Mutating a minibinder against a Mesorhizobium DUF1330 protein

The starting design is a helical minibinder of 77 residues, modelled with its first and fourth helices against a helical face of a DUF1330 domain-containing protein from Mesorhizobium.

Target sequence: MRPKSRGRERARPKEYIVASINVTDPDGFEKYKNAAVEVRKKAGGTLLVNGGRTEAIEGTLHNRIVVIEFDSIEAARTAAAGYLALRHTRGTSAPDYDSVIVEGV

Starting binder sequence: HISIEQALALFPITLELMLKKKYDDALKEAKKTLGDSEAVKEFKKQAKEAKKNGADDEEAIDITFEFLDKVKEEISQ

Folding the sequences together gives this model.
């Protein structure tokens, strides 16, 4: 039996969509949120943060933070494309919507 | 002939058109990119049914994701 070495060769890092969203009309934003749930599920994303409480440290972020985890960059890109296609459903409810795909560790 | 990058570029275009109930336009974009592949033939069937009966956002998303999945299958073959 081989001793337990560094059999820690890691699978590929996860990928994340991180969004900072200025929601100015929560009721109007619900249409986007409902459709976005379907996009996330179809793309295989795991919702880690969904507009939970925030405590500012420094700088300026919007009032709603979303973090979604994906098994691959392809899945993250698919979801991102879906969210972009849904932009029209936001109307004026979220005038500032910033997001990024970022590689995890 | 189609790459995964082209499929990913087509996907948001077709999804937005399906969500706006522009079914004929969505099919036109799909055919423009992929010709009459098996994926496009199946998408055409679903888009015509959606045009006849209407589709809510969930159904439009389902149809368009199924289309993307079939395109990916054709690429991997």
């Amino acid at each position: 039996m081989r001793p337990k070495s560094r059999g820690r060769e890691r699978a590929r890092p996860k990928e994340y969509i991180v969004a900072s969203i200025n929601v100015t009309d929560p009721d109007g934003f619900e249409k986007y949120k409902n459709a976005a749930v379907e996009v996330r599920k179809k793309a295989g994303g795991t919702l880690l943060v969904n507009g939970g409480r925030t405590e500012a440290i420094e700088g300026t972020l919007h009032n709603r933070i979303v973090v979604i985890e994906f098994d691959s960059i392809e899945a993250a890109r698919t979801a991102a494309a879906g969210y972009l296609a849904l932009r029209h459903t936001r109307g004026t409810s979220a005038p500032d919507y910033d997001s990024v795909i970022v590689e995890g560790v | 002939h189609i790459s995964i990058e082209q499929a990913l570029a087509l996907f948001p275009i077709t999804l937005e058109l399906m969500l706006k109930k522009k079914y004929d336009d969505a099919l036109k974009e799909a055919k423009k990119t992929l010709g009459d592949s098996e994926a496009v033939k199946e998408f055409k069937k679903q888009a015509k049914e959606a045009k006849k009966n209407g589709a809510d956002d969930e159904e439009a998303i389902d149809i368009t994701f199924e289309f993307l999945d079939k395109v990916k299958e054709e690429i991997s073959q």

Binder helix 1 runs along the target from Glu74 to His88, presenting Ile4, Phe11, Pro12, Leu15, Glu16, Leu19 and Lys20. On binder helix 4, Glu58, Ile61 and Phe65 cover the target stretch from Ala35 to Ala43, while Asp57, Asp62 and Lys72 form salt bridges with target Lys31, Lys42 and Glu74, respectively.

All structures and binding outcomes here are computational estimates, and none has been measured. Every mutation is in the binder, and each variant is compared with the baseline, the best design up to that point.

1. Problem: What happens with Phe11→Thr, in helix 1? Solution: The variant ranks far lower, and the baseline stands. Phe11 lies against target Thr78 and Ala81, whose small side chains leave room for a broad ring. Threonine is shorter and partly polar, so it probably cannot fill that space. The prediction no longer settles on a reliable binding arrangement.

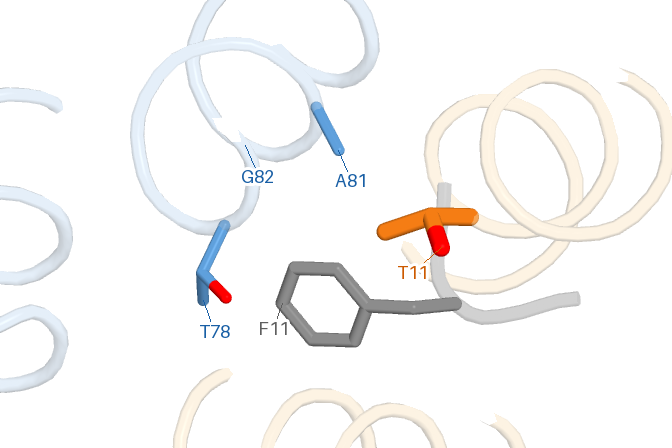
Phe11→Thr near target Thr78, Ala81 and Gly82, with the old side chain gray, the new one orange and target residues blue, as in all the close-ups. Throughout, dashed lines are the polar contacts of just the one model drawn; the text follows the consensus of the predictions, so the two can differ.

2. Problem: How does Leu19→Ile + Asp57→Ile, in helices 1 and 4, compare? Solution: It is expected to be a stronger binder and becomes the baseline. Leu19 touches target Leu86 and His88, whereas Ile19 holds only Leu86 in this model. Position 57 gives up its salt bridge with target Lys31 and instead grazes Lys31, Ala35, Leu86 and Thr89. A nonpolar side chain may suit that partly hydrophobic patch, but neither mutation can be credited alone.

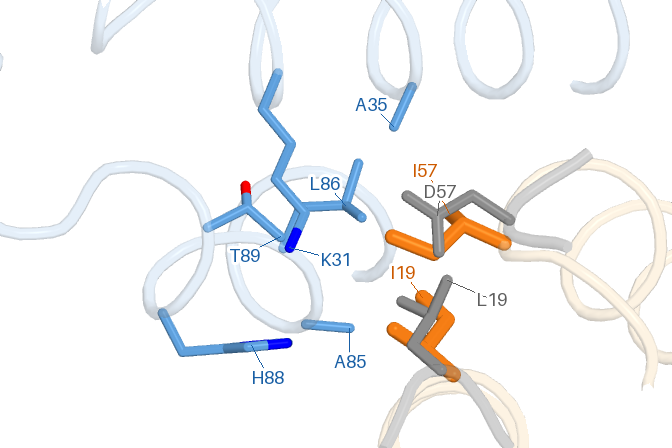
Leu19→Ile + Asp57→Ile with target Lys31, Ala35, Ala85, Leu86, His88 and Thr89.

3. Problem: What follows from Asp62→Gln + Phe65→Leu, both in helix 4? Solution: The pair is predicted to be severely damaging and is dropped. In the baseline, Asp62 pairs with target Lys42, and Phe65 spans target Val39, Lys42, Ala43 and Thr78. The variant loses both the charge and the ring, and cannot be placed on the target with confidence. This comparison does not separate the two losses.

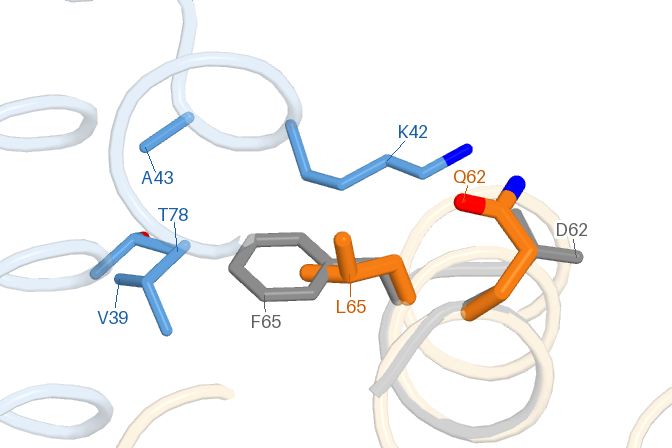
Asp62→Gln + Phe65→Leu laid onto the earlier design's pose, with target Val39, Lys42, Ala43 and Thr78.

4. Problem: How does Glu58→Trp fare in helix 4? Solution: It ranks lower, so Glu58 stays. The glutamate rests against target Glu38, and tryptophan keeps that contact while adding target Asn34. Removing a like charge and adding contact might seem helpful, so the contacts leave the result unexplained. Perhaps a bulky ring is poorly suited to these polar neighbours.

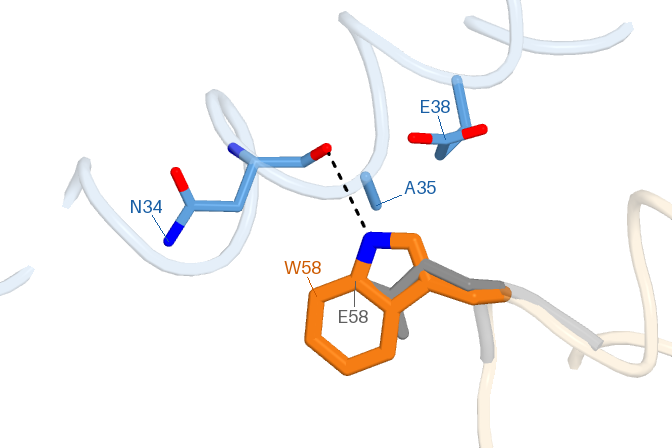
Glu58→Trp beside target Asn34, Ala35 and Glu38.

5. Problem: What does Phe65→Leu do by itself? Solution: This variant is expected to be a much weaker binder and is set aside. Even with Asp62 intact, no dependable pose emerges, so this mutation is enough to produce a drop like that of variant 3. Leucine is hydrophobic, but it presumably lacks the reach and flat face with which phenylalanine covers target Val39, Lys42, Ala43 and Thr78.

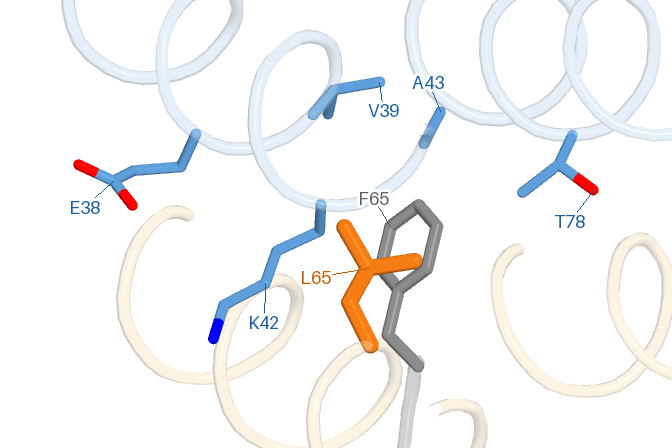
Phe65→Leu with target Glu38, Val39, Lys42, Ala43 and Thr78.

6. Problem: What is the effect of Lys21→Gly, in the loop after helix 1? Solution: The mutation is predicted to be advantageous and joins the baseline. Neither residue makes lasting contact with the target, and binder Phe65 loses its contact with target Thr78, so the interface offers no explanation. Glycine can adopt backbone angles that strain other residues, which may help the chain turn here.

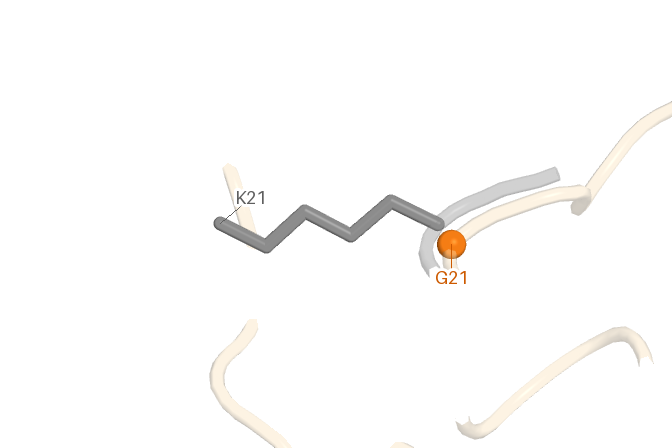
Lys21→Gly, with no target residue close enough to be drawn.

7. Problem: Where does Leu8→Ile + Asp36→Asn, in helix 1 and a loop, rank? Solution: Lower than the baseline, which is retained. Leu8 leans on target Glu74, but Ile8 finds no consistent partner, and position 36 has none before or after. Binder Phe65 regains target Thr78. The lost contact at position 8 could matter, as could the loss of charge in the loop.

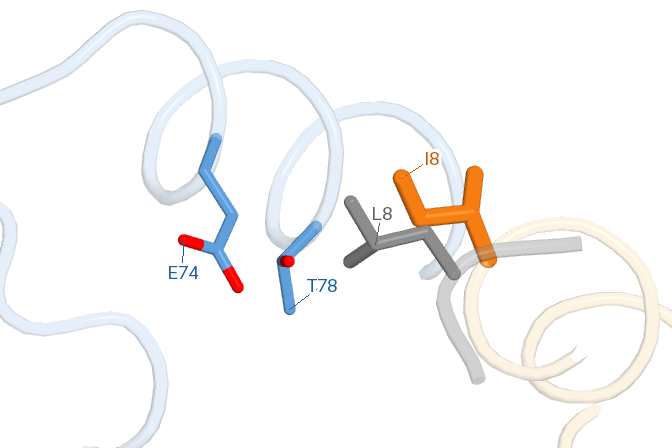
Leu8→Ile near target Glu74 and Thr78.

8. Problem: What comes of Phe65→Ile in helix 4? Solution: It is predicted to be highly damaging, and Phe65 remains. The baseline ring sits on target Val39, Lys42 and Ala43, whereas with isoleucine the binder's placement becomes uncertain. Two aliphatic side chains have now given the same result, suggesting that this site needs aromatic size and shape as well as hydrophobicity.

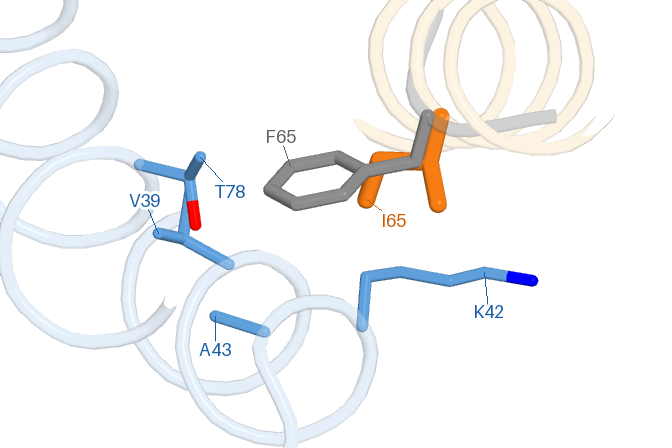
Phe65→Ile laid onto the earlier design's pose, with target Val39, Lys42, Ala43 and Thr78.

9. Problem: How does helix 1 respond to Ile4→Gly + Lys20→Tyr? Solution: A weaker binder is expected, and neither mutation is kept. Tyr20 touches target His88 just as lysine does, and position 4 has no stable target contact in either model. Elsewhere, binder Phe65 picks up target Thr78, but binder Glu58 leaves target Glu38 and the bridge from binder Lys72 to target Glu74 disappears. Glycine may loosen the helix, although its effect is not isolated.

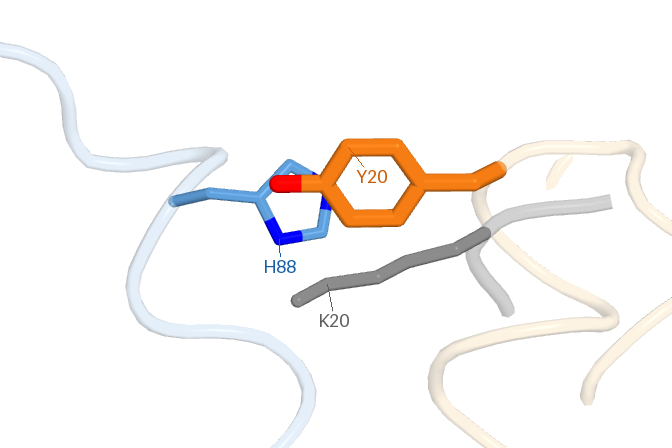
Lys20→Tyr beside target His88.

10. Problem: What about Ile4→Val + Leu68→Glu, in helices 1 and 4? Solution: The variant ranks far below the baseline and is discarded. Position 4 again has no lasting partner, and Glu68 loses the light touch that leucine makes on target Thr78. Binder Phe11 also comes away from target Thr78 and Ala81, and binder Glu58 from target Glu38. A charge at position 68 may disturb the nonpolar packing nearby, though a role for Val4 cannot be excluded.

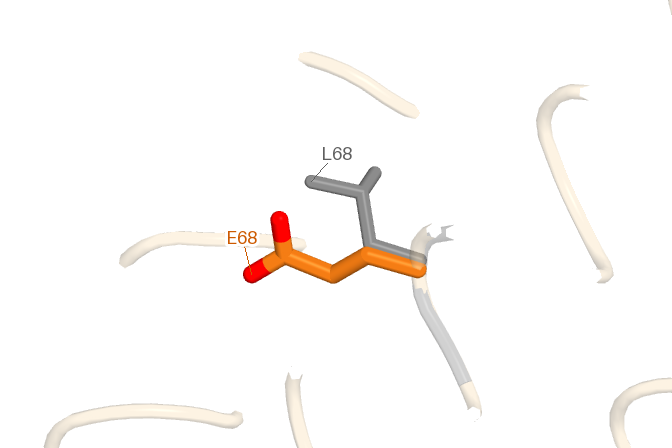
Leu68→Glu with the old binder laid onto the new pose and no target residue close enough to be drawn.

11. Problem: What does Ile61→Trp do in helix 4? Solution: The prediction is for a much weaker binder, so the baseline holds. Ile61 nestles among target Ala35, Glu38, Val39 and Leu86, a largely nonpolar site. Tryptophan is probably too large for it, and the model finds no convincing way to seat the binder.

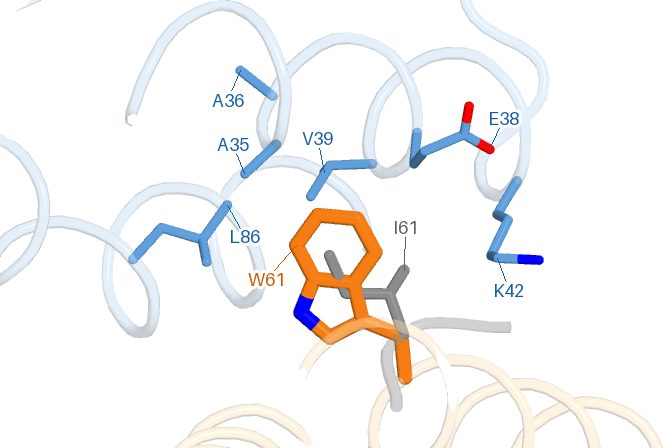
Ile61→Trp among target Ala35, Ala36, Glu38, Val39, Lys42 and Leu86.

12. Problem: How does Glu58→Ala compare? Solution: It is predicted to be tolerated, with essentially no change, and is not carried forward. Alanine only brushes target Glu38, while binder Phe65 gains target Thr78 and loses Val39. Together with variant 4, this suggests that the glutamate contributes little overall and that removing its charge is not enough to help.

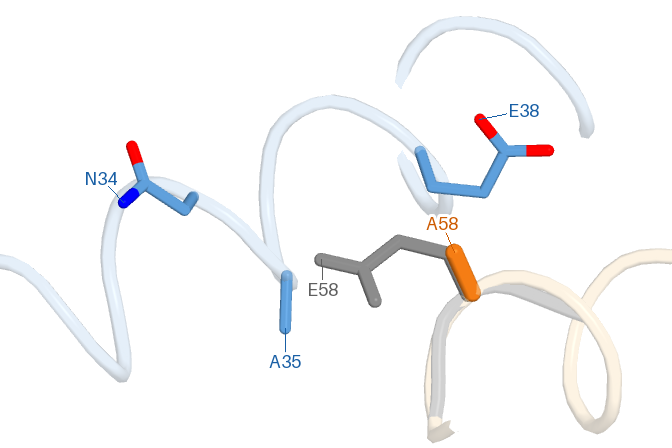
Glu58→Ala beside target Asn34, Ala35 and Glu38.

13. Problem: What results from Ile61→Thr + Lys72→Glu, both in helix 4? Solution: This pair ranks much lower and is left behind. No trustworthy pose is found. Threonine would bring a smaller, more polar side chain to target Ala35, Glu38, Val39 and Leu86, while Glu72 would replace a salt bridge to target Glu74 with like charges. Either could be responsible.

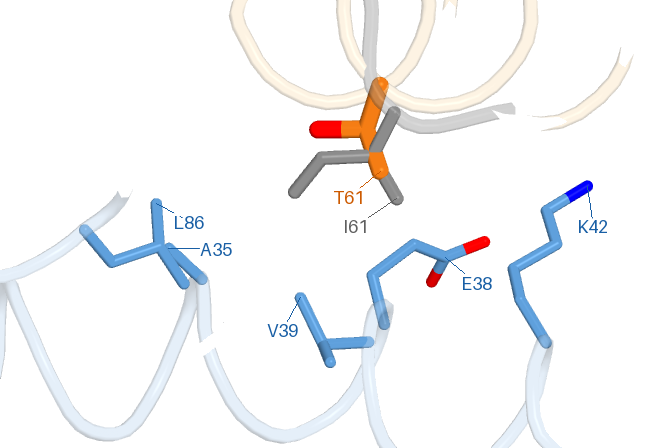
Ile61→Thr with target Ala35, Glu38, Val39, Lys42 and Leu86.

14. Problem: What happens with Pro12→Gln, within helix 1? Solution: The variant is expected to be a much stronger binder and is the new baseline. Proline touches only target Ala81, while glutamine reaches Ala81, Leu84 and Ala85. Binder Leu8 shifts from target Glu74 to Arg77 and Thr78, binder Leu15 gains target Ala85, and binder Phe11 loses target Thr78. Glutamine probably helps both through its reach and by supplying the backbone hydrogen bond that proline cannot donate to a helix.

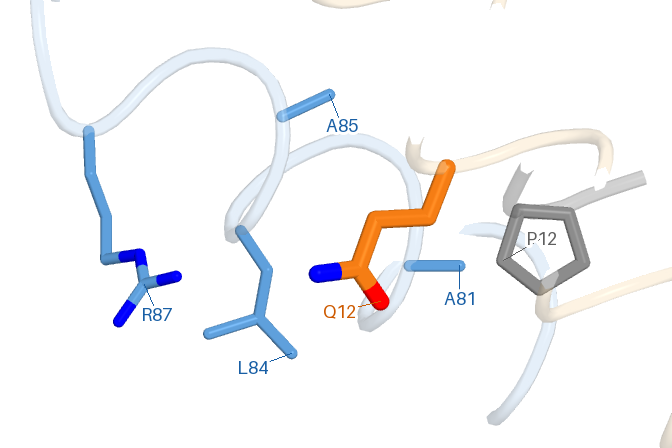
Pro12→Gln with target Ala81, Leu84, Ala85 and Arg87.

15. Problem: How does Leu8→Ile + Ala60→Leu, in helices 1 and 4, fare? Solution: It ranks higher, and both mutations are carried forward. Ile8 keeps target Arg77 but releases Thr78. Binder Phe11 gains target Thr78 and Gly82, and binder Glu5 forms a salt bridge with target Arg77. Leu60, like the alanine, has no persistent target contact and may act through the binder's own packing. Ile8 also appears in the lower-ranking variant 7, so the difference may lie in the accompanying mutation or the changed baseline.

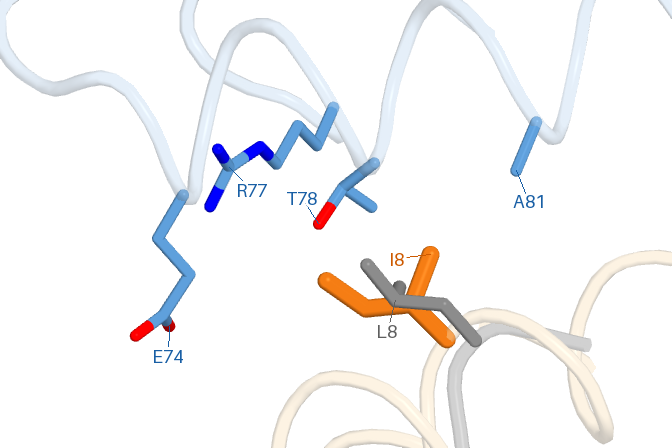
Leu8→Ile near target Glu74, Arg77, Thr78 and Ala81.

16. Problem: What is the effect of Leu15→Met in helix 1? Solution: The ranking is about the same, and Leu15 stays. Both side chains rest on target Ala85, although binder Phe11 loses target Gly82 in the variant. Methionine is nonpolar and similar in size, which seems sufficient here.

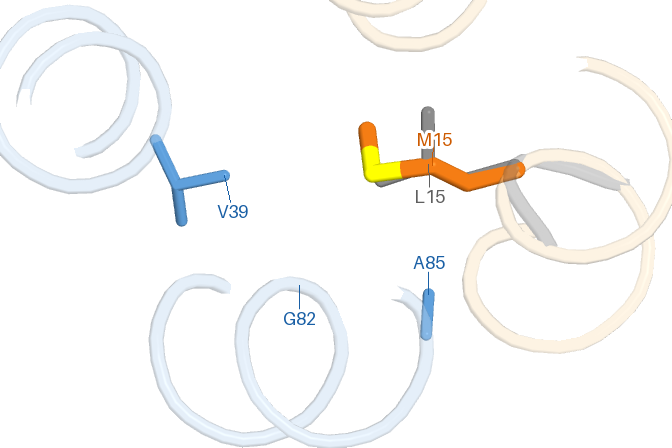
Leu15→Met with target Val39, Gly82 and Ala85.

17. Problem: What follows from Gln12→Ala + Glu16→Ile, both in helix 1? Solution: The combination is predicted to be strongly damaging and is not adopted. Gln12 covers target Ala81 and Leu84, but alanine scarcely reaches Ala81. Ile16 keeps the glutamate's contact with target Ala85. Binder Ile8 and Ile19 gain target Glu74 and Ala85, respectively, but binder Phe11 loses target Gly82, binder Lys20 loses target His88, and binder Glu5 approaches the like charge of target Glu74. Since alanine suits helices, the result hints that glutamine's reach matters, though Ile16 could also be the cause.

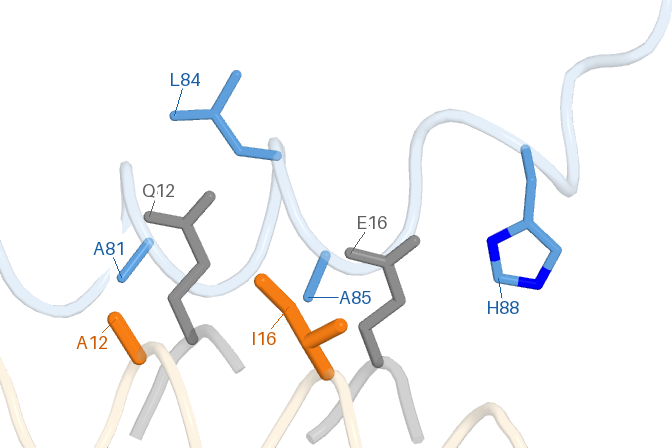
Gln12→Ala + Glu16→Ile with target Ala81, Leu84, Ala85 and His88.

The best design overall is variant 15, carrying Leu8→Ile + Pro12→Gln + Leu19→Ile + Lys21→Gly + Asp57→Ile + Ala60→Leu. It ranks far higher than the start, and its interface is predicted with confidence.

Final binder sequence: HISIEQAIALFQITLELMIKGKYDDALKEAKKTLGDSEAVKEFKKQAKEAKKNGADIEELIDITFEFLDKVKEEISQ

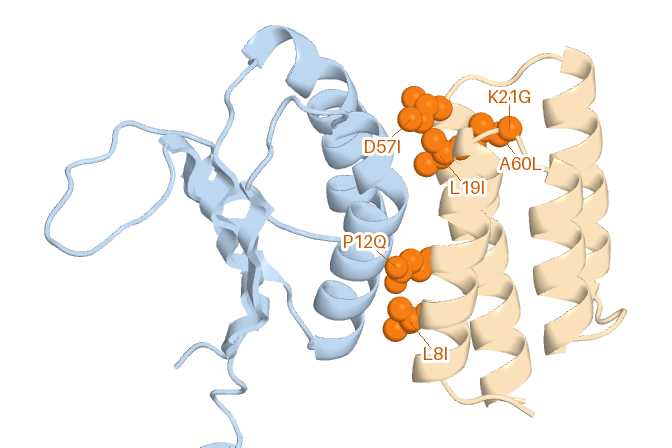
The whole final complex, with the target pale blue, the binder pale orange and side chains that differ from the start shown as orange spheres.

What does this target want from a binder? The predictions favor aromatic rings at binder positions 11 and 65: Phe11 over target Thr78, Ala81 and Gly82, and Phe65 across target Val39, Lys42, Ala43 and Thr78. They favor a medium-sized hydrophobic residue at position 61, against target Ala35 and Val39, and glutamine at position 12, reaching target Leu84. Leucine or methionine serves at position 15, and glycine is preferred to lysine at loop position 21.

The best model also has nonpolar residues at binder positions 8, 19, 57 and 60, and salt bridges from binder Glu5, Asp62 and Lys72 to target Arg77, Lys42 and Glu74, though their separate contributions are unknown. The predictions argue against shrinking either phenylalanine, placing tryptophan at 58 or 61, or leaving proline at 12. On the weaker evidence of paired mutations, they also discourage alanine at 12, threonine at 61 and negative charge at 68 or 72.